Researcher: A methionine sits amid leucines and glutamines on a helical face of Protein C10 from Anaeramoeba flamelloides, the site for this nanobody. Residues are numbered sequentially along each chain.

The target, possibly one domain of the protein: MTQIPELSEEKALEAIKEVIAQFDLTENEEKMKVAKEEAGSDLQKMLQIVMPVAIEIQKPIAKKYGFTEDQLGLTQFTMAIKKWEATNEEIKKYGNQLKAKYMPKMN

The starting nanobody: QVQLVESGGGLVQAGDSLRLSCAASGRTSSAYTAGWFRQALGKEREFVAVIQALYDFTYYTDSVKGRFTISRDNAKNTVYLQMNSLKPEDTAVYYCARSNKAYIPNVPNEDKYDYWGQGTQVTVSS

Backbone model:
């Protein structure tokens, strides 16, 4: 069984803020905009086109915090942050902001 | 290497609820994708719902949206399908499936799932 890295509450807050800041970079905003325009409101296209772009934007941040720079490491990274949402309202708020970066709007 | 066992099926009346469970054993991790598929008599197996470990993303086929909820409990290595407002057309054998990948872009594609349960019958009478 591979050991899953953990993040302290303070590191989890730092990490999610840094992820959001990466999405706010002009280059990354443009990449996301282009992907979302191609996907439209089609959820399957969102999974196939938008989510891979979002994953690539986040991988370097996961690596910075000690997770492998691949899909497994990114998943472990997001889980390490998400566990704090239940008891830390600031992390929960940033978690919601992050979801808004890549989830399609409601019809 | 991973075994999946469904439970919670049965005979119910239209409008009732059921919760299906899919318990995993063997070499497991929390970084997986789990789905539910169903096969009605005389029909091809069809996708129902998925939960992906990356972002806890969920996706449902249109016919069950708003009625079914997929969830997971990693401490118990179990995935659930809460089925509310059941209809006769939900009658089927329900299969759970799991991929070792935390994210799959083509979630209805059965070839993307590495492990399958044996199925549990859900019968909804009018």

How do they meet?

Modeller: The structures and binding effects here are all computational predictions, with no experimental measurements behind them. Binder Y55 in CDR2 and Y103 in CDR3 both rest on that methionine, target M51. The rest of CDR2 stretches from target L43 to K82, while CDR3 also reaches Q44, Q48 and T75.

Researcher: Would Y103D with N106S, both in CDR3, disrupt binding?

Modeller: Yes, predicted binding suffers, and no reliable pose emerges. Binder Y103 lies against target L47, M51 and I55 and hydrogen-bonds to the L47 backbone, whereas N106 only grazes the site. A short, charged aspartate on that greasy patch is the likelier culprit.

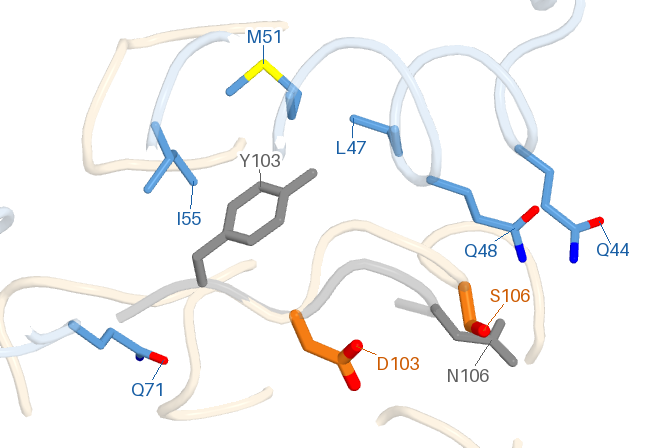
Y103D and N106S near target L47, M51 and Q48, with old side chains gray, new ones orange and target residues blue. Only one of the repeated predictions is pictured each time, with dashes for its possible hydrogen bonds; the description keeps to bonds found in a majority of the models.

Researcher: Verdict on A31S in CDR1, with Y55S and N106A?

Modeller: Detrimental in the prediction, with no dependable pose. Binder A31 and N106 are peripheral, but Y55 covers target M51, Q58, T78 and Y102. Serine probably cannot fill the ring's space, though that mutation isn't isolated.

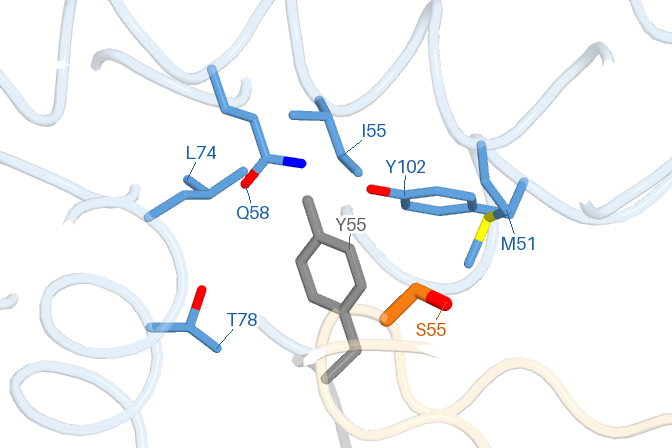
Y55S beside target M51, Q58, T78 and Y102.

Researcher: Do L54V in CDR2 and K101L in CDR3 make this a weaker binder?

Modeller: Yes, predicted weaker, and the pose is uncertain. Binder L54 nestles against target I55, L74 and T75, while K101 just brushes Q71. Valine is also hydrophobic, but may be too short to reach.

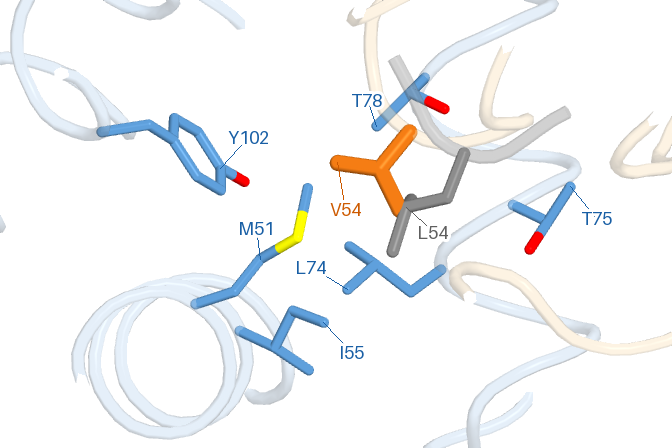
L54V among target I55, L74 and T75.

Researcher: Would Y55I, Y103D and, in CDR3, V107P disrupt binding?

Modeller: Yes, modelled binding worsens, without a trustworthy pose. The binder gives up both rings on target M51, along with the valine touching L47. Any of these could contribute.

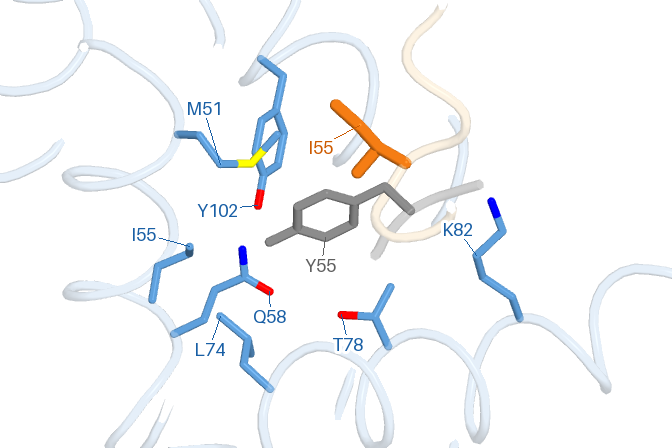
Y55I near target M51, Q58 and Y102.

Researcher: Verdict on A102P in CDR3?

Modeller: Predicted beneficial, so this variant becomes the current lead. Alanine touches target T75, and proline keeps that contact while adding Q71. Its ring also restricts the backbone, which may steady the loop beside binder Y103.

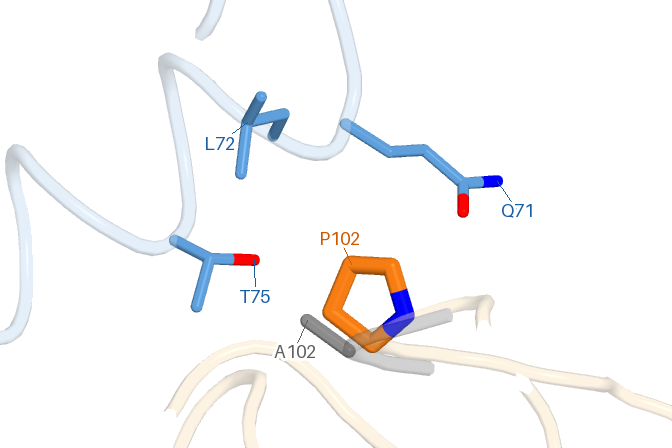
A102P beside target Q71, L72 and T75.

Researcher: Do A53G, Y55F and Y59F, all in CDR2, weaken binding?

Modeller: No, predicted binding is about the same, and the current lead stays. Binder F55 keeps tyrosine's packing without its hydrogen bond to target Q58, so the hydroxyl looks dispensable. F59 adds target L47 to L43, and position 53 still only skims T75.

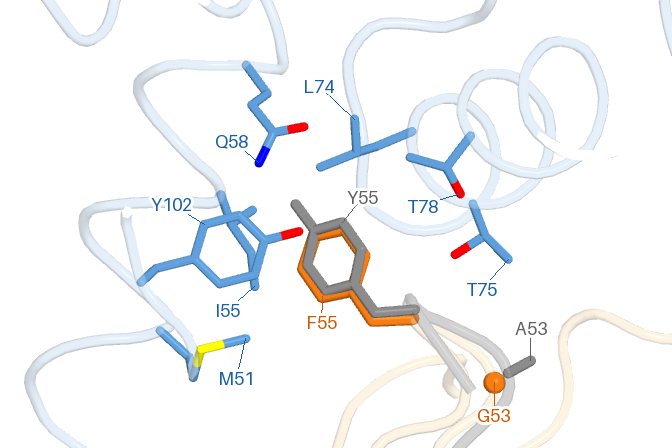
Y55F and A53G near target M51, Q58 and T75.

Researcher: Would L54P with Y55M disrupt binding?

Modeller: Yes, severely in the prediction, and no pose is convincing. The binder loses the leucine on target L74 and the ring on M51 together. Proline may distort CDR2, and flexible methionine may be a poor substitute for a flat ring.

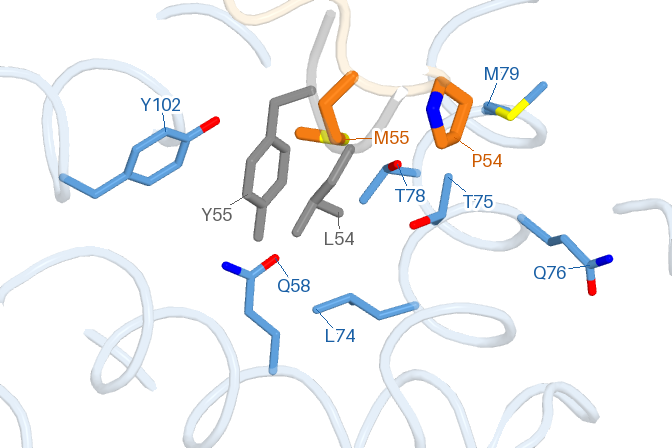
L54P and Y55M, laid onto the earlier design's pose, near target Q58, L74, T75 and Y102.

Researcher: Verdict on S30R in CDR1 with Y55F?

Modeller: Beneficial as modelled, and both enter the current lead. Binder S30 hardly reaches target M79, but the longer arginine lies against it. F55 drops the Q58 hydrogen bond and adds packing on target I55. Y55F was also in a neutral variant, so arginine may matter, but the credit can't be divided.

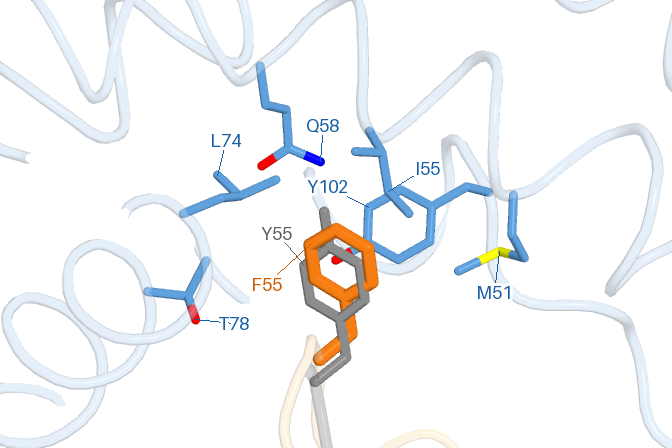
Y55F among target M51, I55, Q58 and Y102.

Researcher: Do N106S and V107Q weaken binding?

Modeller: Yes, it is predicted weaker. Binder 106 stays marginal, while 107 leaves target L47 for L43 and Q44, with a backbone hydrogen bond to Q44. Meanwhile binder P102 loses target Q71 and P105 loses Q48, so the new bond may not repay the packing lost along CDR3.

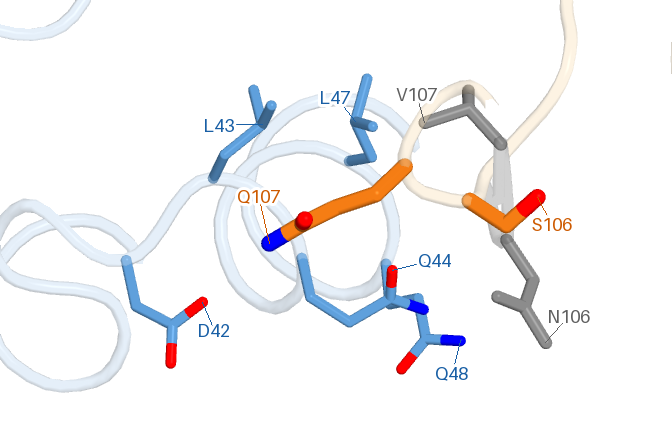
V107Q and N106S near target L43, Q44, L47 and Q48.

Researcher: Would Q52M and F57V in CDR2, with P108N in CDR3, disrupt binding?

Modeller: No, they enhance predicted binding, and all join the current lead. Binder F57 rests on target L47, M103 and P104, whereas valine only grazes L47 and M51. Positions 52 and 108 go from faint contact to nothing steady. Elsewhere, binder Y59 gains target Q44 and N106 hydrogen-bonds to Q48. The neighbours may settle better, but the mutated residues' own contacts don't explain the gain.

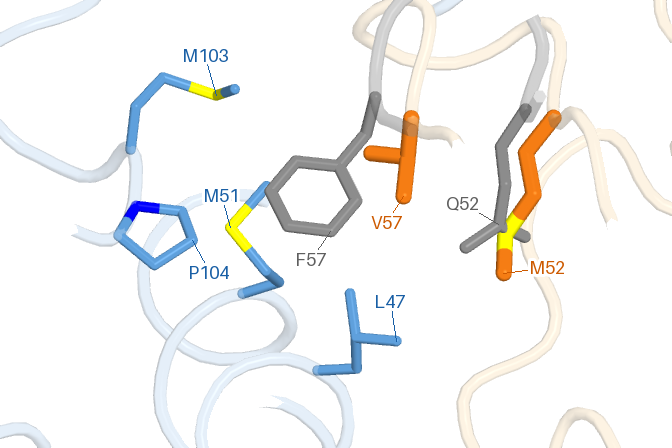
F57V and Q52M near target L47, M51, M103 and P104.

Researcher: Verdict on L54V, Y59I and P102I?

Modeller: Strongly detrimental, by prediction. Binder V54 leaves target I55, L74 and T75 for M51, I59 loses Q44, and I102 loses Q71. Binder Y103 also forfeits its hydrogen bonding to target L47 and Q71. All the replacements are hydrophobic, which suggests that shape matters as well as greasiness.

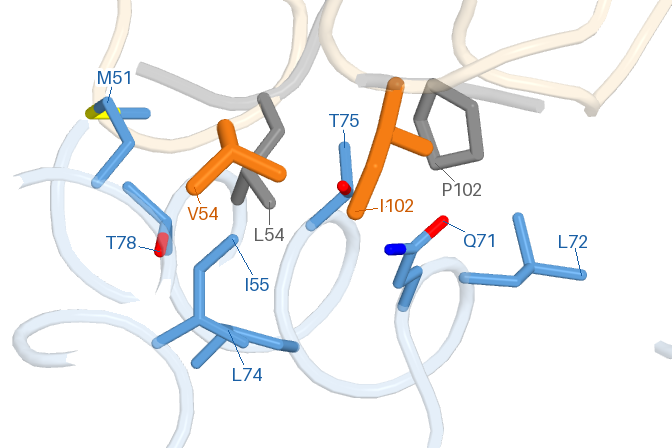
L54V and P102I near target M51, I55, Q71, L74 and T75.

Researcher: Do P102Y and N106S weaken binding?

Modeller: Yes, greatly in the model. The binder's new tyrosine keeps target T75 but swaps Q71 for L72, and S106 loses the hydrogen bond to Q48. Binder Y103's backbone bond to Q71 also goes. A bulky ring may displace the loop, though serine could share the blame.

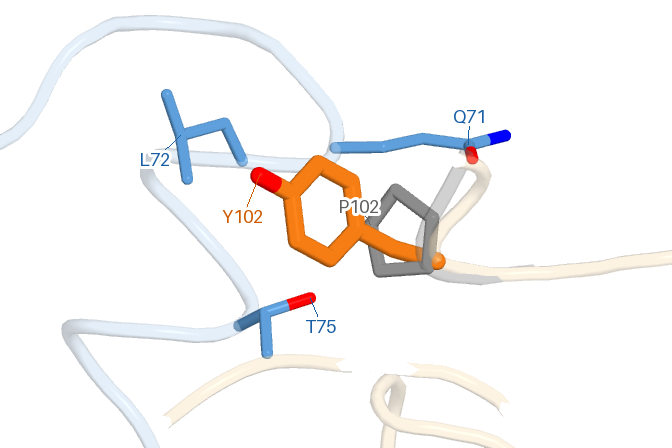
P102Y beside target Q71, L72 and T75.

Researcher: Would K101D and P105S, both in CDR3, disrupt binding?

Modeller: No, predicted binding improves, making this the current lead. Binder K101 brushes target Q71, D101 has no steady contact, and S105 sits on Q48 as proline did. The hydrogen bonds from binder Y103 to Q71 and N106 to Q48 disappear, so they seem expendable. The contacts leave the improvement unexplained.

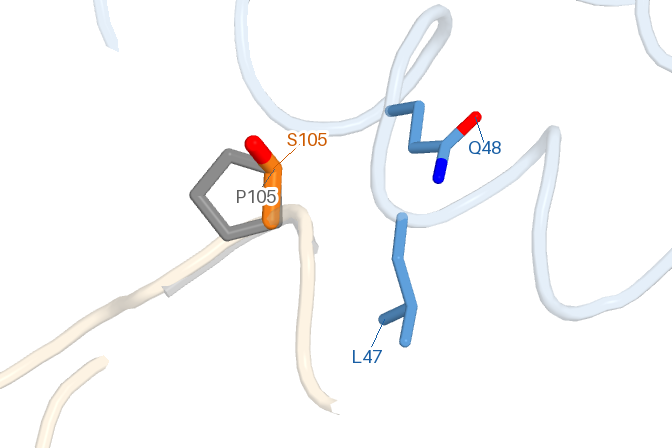
P105S beside target L47 and Q48.

Researcher: Verdict on P102A with N108G?

Modeller: Computed to be detrimental. Binder A102 keeps target T75 but exchanges packing on Q71 for a backbone hydrogen bond, and G108 loses a faint touch on Q44. Binder Y59 and Y103 gain hydrogen bonds too, without rescuing it. That fits proline's earlier benefit, although glycine may also loosen the loop.

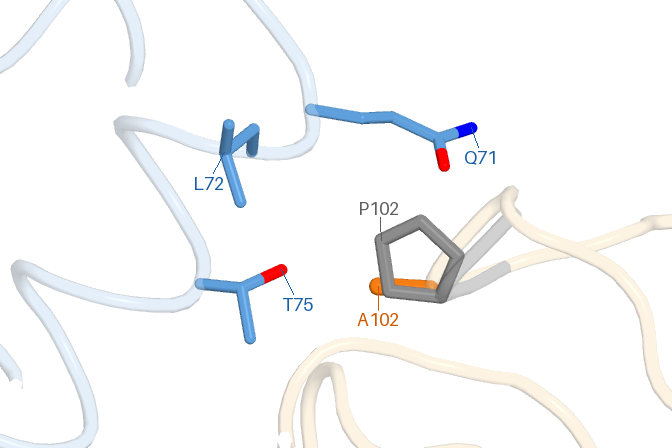
P102A beside target Q71, L72 and T75.

Researcher: Do F55Y and P102A weaken binding?

Modeller: Yes, it is predicted to be much weaker. Binder Y55 regains the hydrogen bond to target Q58 and touches T78, but loses I55. A102 again trades packing on Q71 for a backbone bond. The drop exceeds the previous variant's, hinting that phenylalanine suits this setting better, though neither variant isolates a mutation.

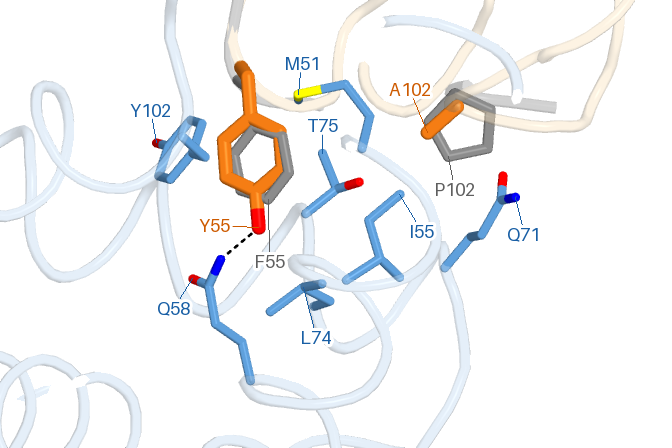
F55Y and P102A near target M51, I55, Q58, Q71 and T75.

Researcher: Would L54S with D56Q in CDR2 disrupt binding?

Modeller: Yes, predicted binding falls sharply. Binder S54 hydrogen-bonds to target T75 but abandons leucine's packing on I55 and L74. D56 forms a salt bridge with target K82 in the current lead, and neutral glutamine offers only a hydrogen bond and packing. Either loss could be costly.

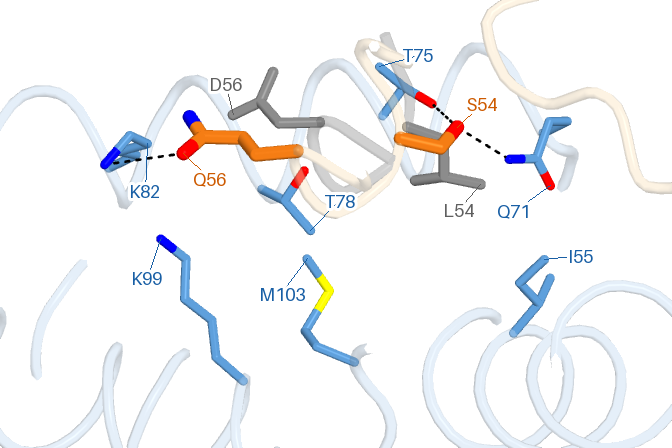
L54S and D56Q near target I55, T75 and K82.

Researcher: Which design is best overall?

Modeller: The one carrying S30R, Q52M, Y55F, F57V, K101D, A102P, P105S and P108N. It is predicted to bind far better than the start, with moderate confidence in its interface.

Its sequence: QVQLVESGGGLVQAGDSLRLSCAASGRTSRAYTAGWFRQALGKEREFVAVIMALFDVTYYTDSVKGRFTISRDNAKNTVYLQMNSLKPEDTAVYYCARSNDPYISNVNNEDKYDYWGQGTQVTVSS

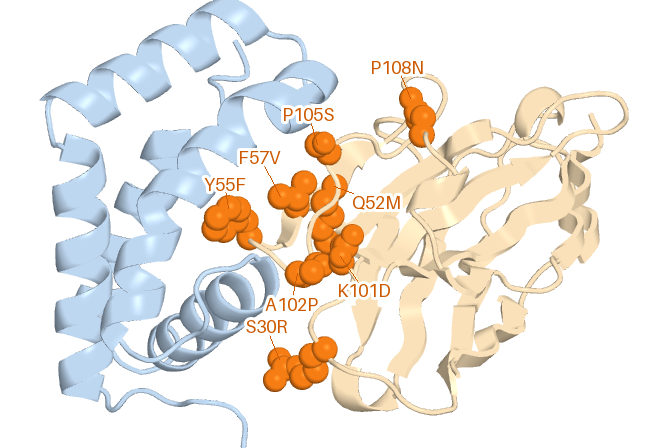
The whole final complex, with the target pale blue, the binder pale orange and side chains that differ from the start as orange spheres.

Researcher: What does this target want from a binder?

Modeller: The predictions favor close hydrophobic packing, with aromatic rings on target M51 and I55. Phenylalanine at binder 55 supplies one ring, and tyrosine at 103 supplies the other while hydrogen-bonding to the target's L47 backbone. They favor leucine at binder 54 against target I55, L74 and T75, and proline at 102 against Q71 and T75, the only mutation shown to help on its own.

Around that core, the best design has aspartate at binder 56 opposite target K82, tyrosine at 59 over L43, Q44 and L47, and a small serine at 105 on Q48. Binder 57 needs no ring.

The predictions argue against shortening binder 54, removing the ring at 55 or 103, and adding bulk at 102, though those changes all came with other mutations. Avoid trading packing for hydrogen bonds, since variants that did so repeatedly fare worse in the models.